The target is a nucleotidyltransferase: MNKAEVIERYRELVEDLTLPPHQVILSAGAALVVMGIREETSDLDVDVPTSVFNWASNKFGVIENETVNKRVQYTPLVDLHEYDENTGVVCIEGVWLYSPTELLKQKHWLTKLADRTDVKTQQDHRDIRQLEILTQSQPFTARALL

Starting binder: MSLAEEIRRLAAQVPGGRFYERDGLYVIETPDFIVAFPKSSLSSDEDILDDYRRTLRILLALLRR

Backbone model:
Amino acid sequence: MNKAEVIERYRELVEDLTLPPHQVILSAGAALVVMGIREETSDLDVDVPTSVFNWASNKFGVIENETVNKRVQYTPLVDLHEYDENTGVVCIEGVWLYSPTELLKQKHWLTKLADRTDVKTQQDHRDIRQLEILTQSQPFTARALL
Amino acid sequence: MSLAEEIRRLAAQVPGGRFYERDGLYVIETPDFIVAFPKSSLSSDEDILDDYRRTLRILLALLRR
């Protein structure tokens, strides 16, 4: 899925879940595609409120392993996770996603997993490099006021 | 200065930026994006403010590409 396909699938999911868009939070590769950092992703990783996650868990079952948090395969393309309400979010082109700082933290955590494939780890390092370049190479006016 | 006032000042430095509070969130909105962080989080005010600065810097850099 490219950016346009990710946005279309997100809008369909929001409608299907009958939730406000700000309660349907993109994470992982799909979030990076919407930001324009990555060109494509294979699936849609989405965080939803605890009540929605529990409903989906009861209907579809839960998948859990030692390397990732609990998830629900809602469709062949859509995985649901439980929302972390203590984390900042952004909206880009009508799509809600975790903040870039949270995505960066998640990528750093993923690169430390023993069972993560070399291909995925290399992608994580590319994603981390792009996000870190953006935080360092573009001084923001508010930072100069410190 | 309160966290809300510091975030409001950040919004004023962003092109087209508006600050408002809604549903337990501090919000910075522009024509191109929205940034929303919880008012009551487990993070300190300083950490929240730092996250806002970094987030805004990234989003503005992406718009320039």

Every structure and outcome here is a computed prediction, not a laboratory measurement.

## Candidate 1

Binder Q13 rests on target A142, while loop residue S41 has no lasting contact. What follows from Q to L at position 13 and S to Q at position 41?

Prediction: The candidate scores level with the starting design, which is kept. L13 meets target A144 and L145 and Q41 stays free, apparently an even trade.

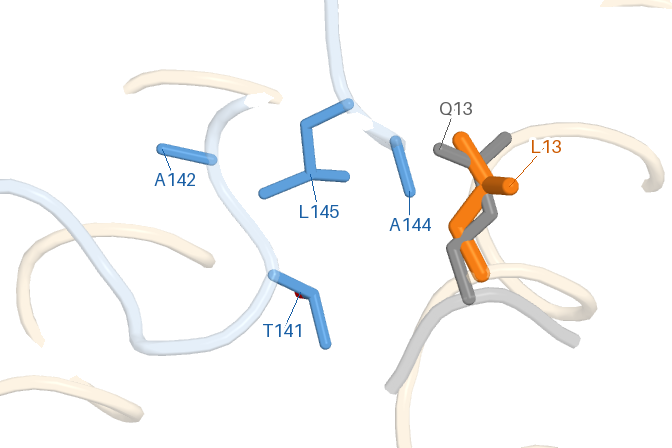
Q to L at position 13 (old side chain gray, new orange), with target T141, A142, A144 and L145 in blue. Throughout, dashed lines are the polar contacts of just the one model drawn; only those that persist from model to model count as bonds in the text.

## Candidate 2

In the binder's second helix, R57 hydrogen-bonds to the target's T135 backbone and touches F140; I58 contacts target P100, L134 and T135. How do R to E at position 57 and I to W at position 58 fare?

Prediction: Predicted affinity decreases. E57 exchanges both contacts for target Q138, and W58 reaches target M35 and I92. Binder L59 and L62 each lose a contact, suggesting that tryptophan crowds its neighbors.

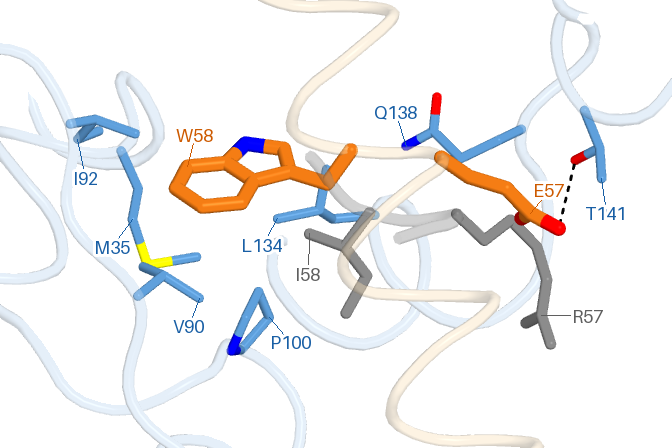
R to E at position 57 and I to W at position 58, near target M35, I92 and Q138.

## Candidate 3

Binder L42 lacks a steady partner, and L62 touches target M35 and L134. What about L to T at position 42, R to Q at 57, I to V at 58 and L to F at 62?

Prediction: The calculation favors this candidate, making it the best design so far. T42 hydrogen-bonds to target N86, Q57 retains only target F140, and V58 and F62 keep their predecessors' partners. The new loop anchor may help, though no substitution is isolated.

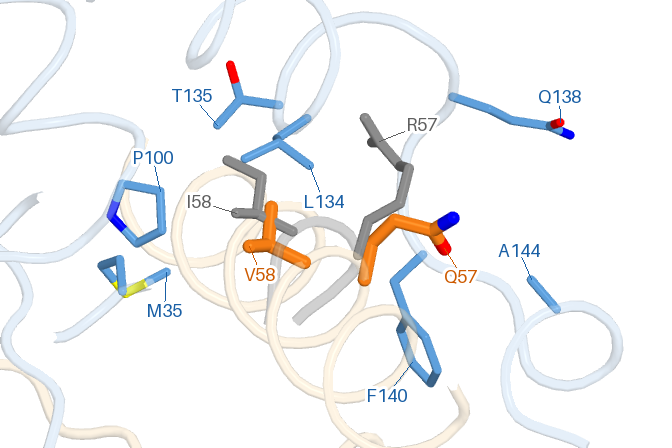
R to Q at position 57 and I to V at position 58, near target P100, T135 and F140.

## Candidate 4

F37, on the binder's third strand, lies along target N86, T87 and G88. Does F to Y at position 37 help, together with F back to L at position 62?

Prediction: Predicted affinity increases, and both substitutions carry forward. Y37 touches target T87 and G88, L62 keeps target M35 and L134, and binder S41 gains a hydrogen bond to target N86. Tyrosine's hydroxyl may suit this polar loop.

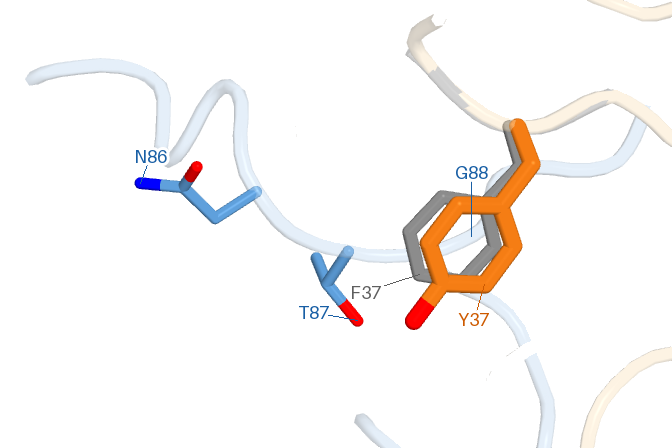
F to Y at position 37, beside target N86, T87 and G88.

## Candidate 5

Binder D32 is free, F33 grazes target C91, S41 bonds to target N86, and R53 touches target F140. What comes of D to S at position 32, F to Y at 33, S to T at 41 and R to M at 53?

Prediction: It scores far below the best design so far. S32 and Y33 brush target C91 and M53 keeps target F140, but positions 41 and 42 lose their hydrogen bonds, possibly loosening the loop.

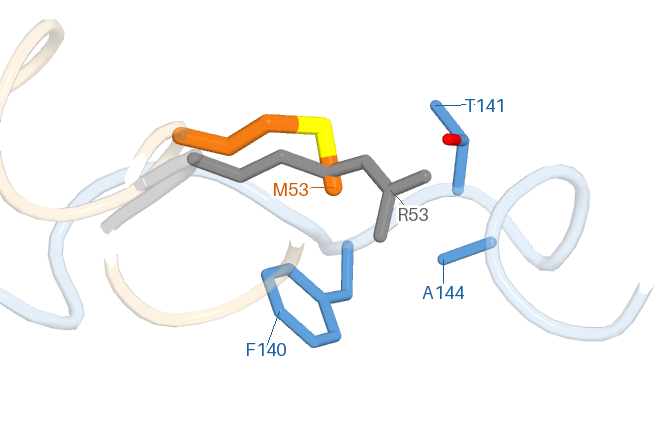
R to M at position 53, near target F140, T141 and A144.

## Candidate 6

Binder A36 pairs its backbone with target V89, while P15 and R64 skim target L145. How about P to S at position 15, F to M at 33, A to P at 36 and R to Q at 64?

Prediction: The predicted effect is strongly negative. The binder shifts, S15 and Q64 lack partners, and M33 remains marginal. P36 still touches target V89 but has no amide hydrogen to donate, which probably disrupts strand pairing.

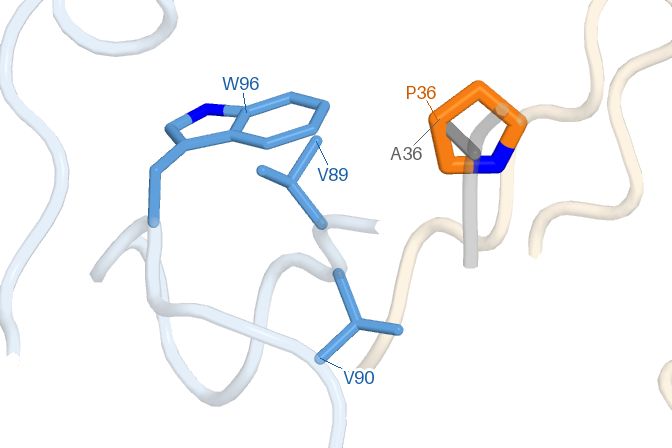
A to P at position 36, with target V89, V90 and W96.

## Candidate 7

First-helix residues L10 and Q13 touch target F140, and binder V35 sits on target V90. What happens with L to R at position 10, Q to S at 13, V to F at 35 and L to I at 62?

Prediction: The calculation disfavors the set. F35 spreads across target G88 to V90, but R10 and S13 disengage and I62 loses target L134. Reduced hydrophobic packing by the helices could be responsible.

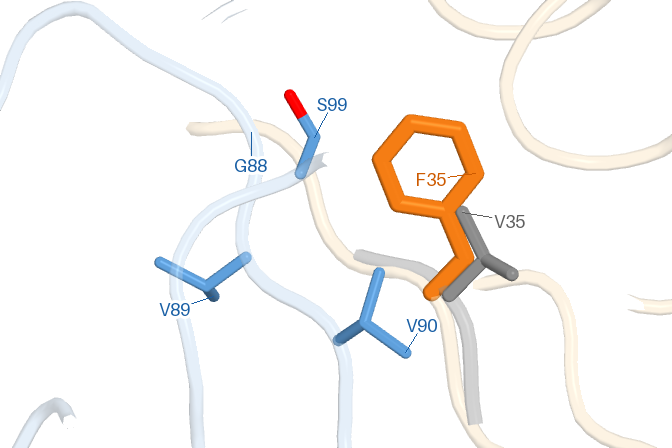
V to F at position 35, against target G88, V89 and V90.

## Candidate 8

Binder F33 and R64 only graze target C91 and L145, respectively. What is the effect of F to Q at position 33 and R to F at position 64?

Prediction: Predicted affinity decreases sharply. Q33 skims target C91 and I92, F64 finds no partner, and binder L59 loses target V90. These small changes hardly explain the drop; F33 may support the binder's own fold.

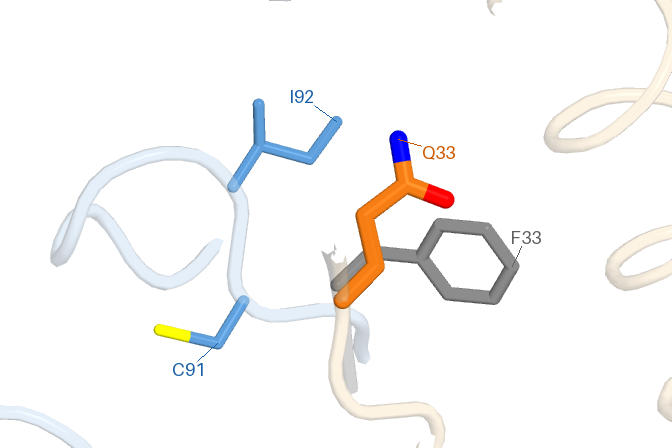
F to Q at position 33, beside target C91 and I92.

## Candidate 9

Binder Q13 contacts target F140 and A142, and Y37 covers target T87 and G88. Where do Q to L at position 13 and Y to K at position 37 lead?

Prediction: The pair scores below the best design so far. L13 loses contact; K37 hydrogen-bonds to target S99 but leaves T87. Since candidate 1 tolerates L13, losing the aromatic ring seems the likelier cause.

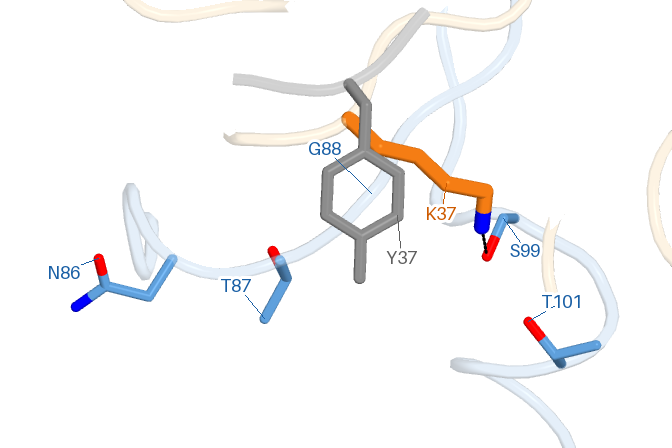
Y to K at position 37, near target T87, G88 and S99.

## Candidate 10

Binder V35 and L59 share target V90, and L59 also meets target I92. How do V to I at position 35 and L to E at position 59 compare?

Prediction: Predicted affinity is essentially unchanged, and neither is kept. I35 brushes target V89, while E59 retains only target V90. The contacts do not explain why a charge is tolerated on this hydrophobic surface.

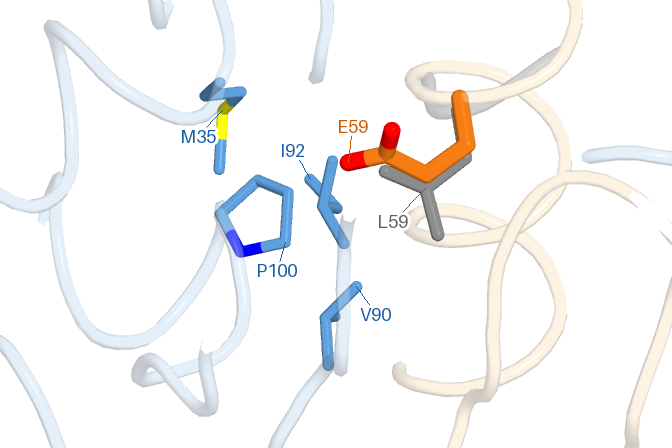
L to E at position 59, with target M35, V90, I92 and P100.

## Candidate 11

Binder D51 hydrogen-bonds to target T101, V58 sits among target P100, L134 and T135, and L56 and L60 touch target F140. What about D to A at position 51, L to W at 56, V to F at 58 and L to Y at 60?

Prediction: This combination is heavily disfavored by the calculation. F58 adds target M35, I37 and L131, but A51 cannot keep the hydrogen bond, and W56 and Y60 leave target F140. The bulkier helix may seat poorly.

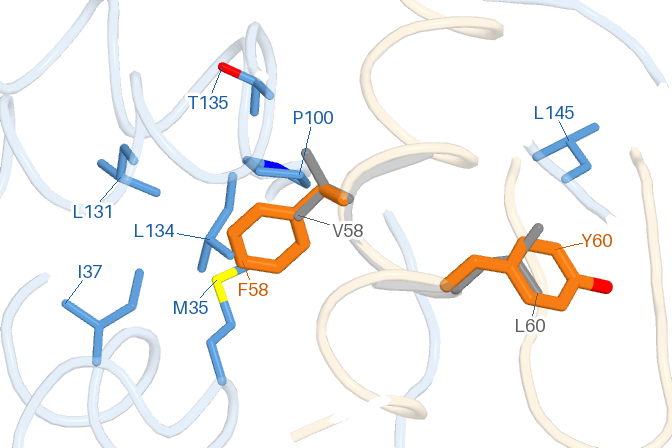
V to F at position 58 and L to Y at position 60, near target M35, L134 and L145.

## Candidate 12

Binder Y37 lies on target T87 and G88, and Q57 on target F140. What results from Y to F at position 37 and Q to E at position 57?

Prediction: A large decrease in predicted affinity follows. F37 trades target T87 for S99, E57 keeps target F140, and binder S41 loses its hydrogen bond. Either substitution could contribute, in keeping with candidates 2 and 4.

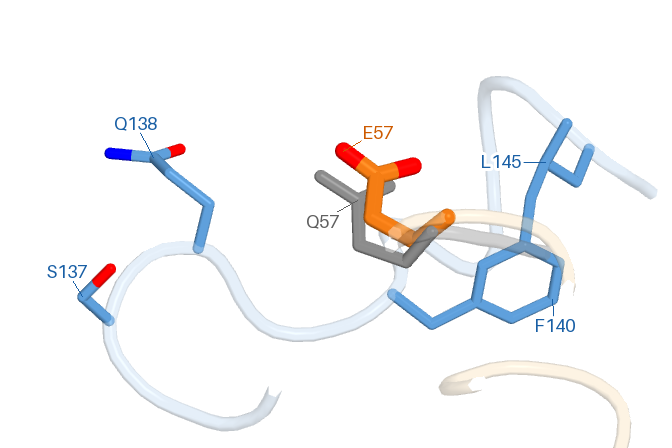
Q to E at position 57, near target S137, Q138 and F140.

## Candidate 13

Binder I34 pairs with target C91 and touches W96; Q13 and P15 face the target's tail, and S41 its N86. How do Q to F at position 13, P to M at 15, I to V at 34 and S to F at 41 perform?

Prediction: They score well below the best design so far. V34 preserves the strand contacts, F13 meets target A142 and L145, and M15 is free. F41 loses the hydrogen bond and may displace binder Y37 and P38, which both shed contacts.

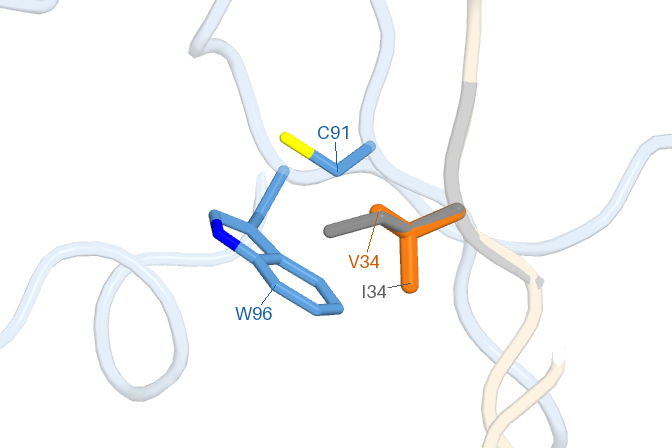
I to V at position 34, against target C91 and W96.

## Candidate 14

Binder P38 touches target E85, while L56, L60 and R64 line the target's tail around F140 and L145. What follows from P to L at position 38, L to R at 56, L to I at 60 and R to L at 64?

Prediction: The predicted effect is negative and large. L38 adds target Y83 and L64 reaches target L146, but R56 and I60 disengage. As in candidate 11, uncovering target F140 is a plausible cost.

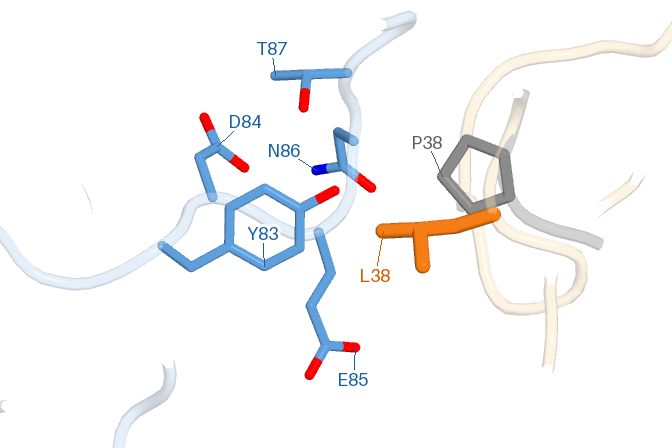
P to L at position 38, along target Y83 to T87.

## Candidate 15

Binder R54 hydrogen-bonds to the target's T135 backbone, and P38 rests on target E85. What do P to S at position 38 and R to N at position 54 do?

Prediction: The predicted effect is neutral, so the best design so far stands. S38 keeps target E85, and N54 bonds to target T101 instead. Gained and lost polar contacts appear to balance.

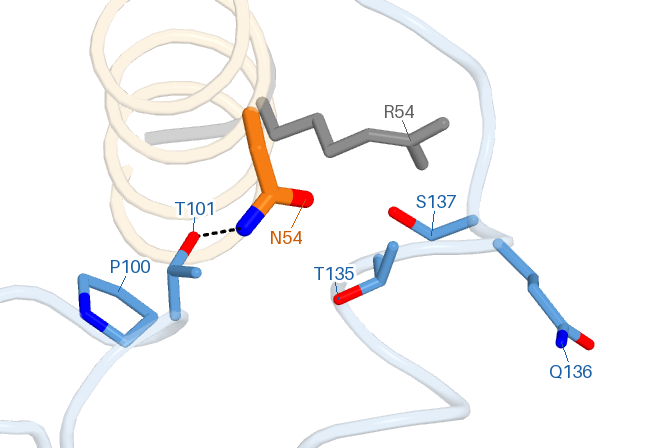
R to N at position 54, near target P100, T101 and T135.

## Candidate 16

Binder K39 is free, T42 bonds through its backbone to target N86, R54 bonds to target T135, and T55 touches target P100. How about K to I at position 39, T to R at 42, R to Y at 54 and T to S at 55?

Prediction: The candidate scores above the best design so far and replaces it. I39 stays free, R42 keeps the backbone bond, and S55 makes only light contact. Y54 lies across target P100, T101, L104 and T135, so burying nonpolar surface may explain the gain, although the substitutions are not separated.

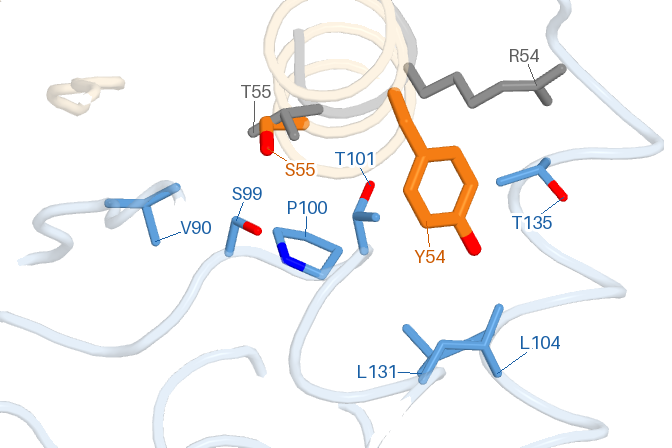
R to Y at position 54 and T to S at position 55, with target P100, T101, L104 and T135.

## Candidate 17

Binder F33 still grazes target C91, and R42 holds target N86. What happens with F to R at position 33 and R to V at position 42?

Prediction: Predicted affinity decreases steeply. The binder cannot be placed reliably, so its contacts are unknown. Every candidate replacing F33 fares badly, hinting at a structural role, though other substitutions always accompany it.

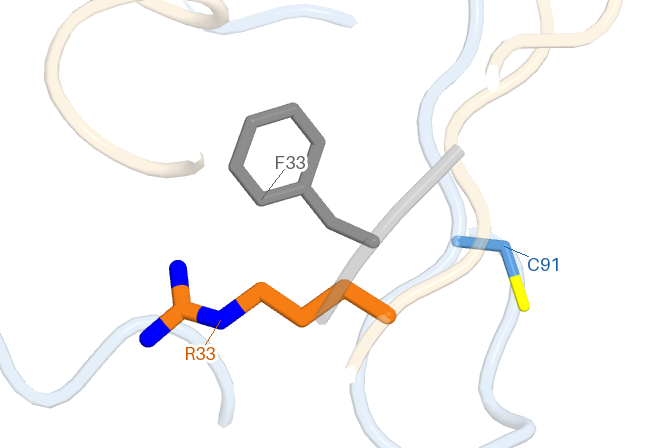
F to R at position 33, overlaid on the earlier design's pose beside target C91.

## What the target wants

The best design overall is candidate 16, which scores far above the start: MSLAEEIRRLAAQVPGGRFYERDGLYVIETPDFIVAYPISSRSSDEDILDDYRYSLQVLLALLRR

It carries Y37, I39, R42, Y54, S55, Q57 and V58, and its interface is predicted with confidence.

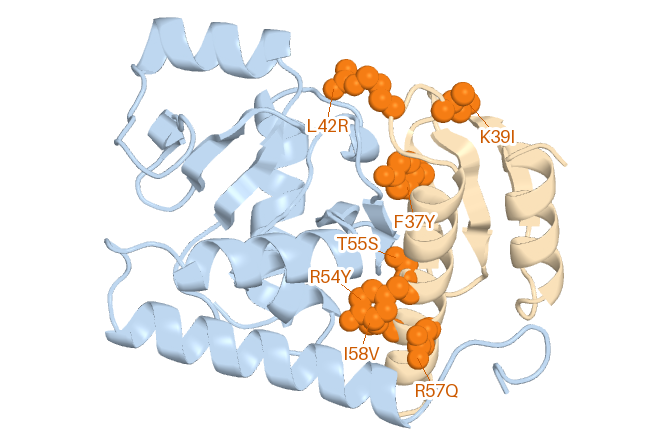
The final complex, with target pale blue, binder pale orange and side chains changed from the start as orange spheres.

The predictions favor a binder strand whose I34 and A36 backbones pair with target C91 and V89, followed by tyrosine at 37 and a loop that hydrogen-bonds to target N86. On the second helix, they favor an aromatic at 54 over target P100 and L104, neutral glutamine at 57 by target T135, and a compact hydrophobic residue at 58. Leucines at 56 and 60 suit the target's tail, and leucine at 62 suits its M35 and L134.

Judging from combined substitutions, the predictions disfavor replacing binder F33, or placing proline at 36, lysine at 37, glutamate at 57 or a large aromatic at 58.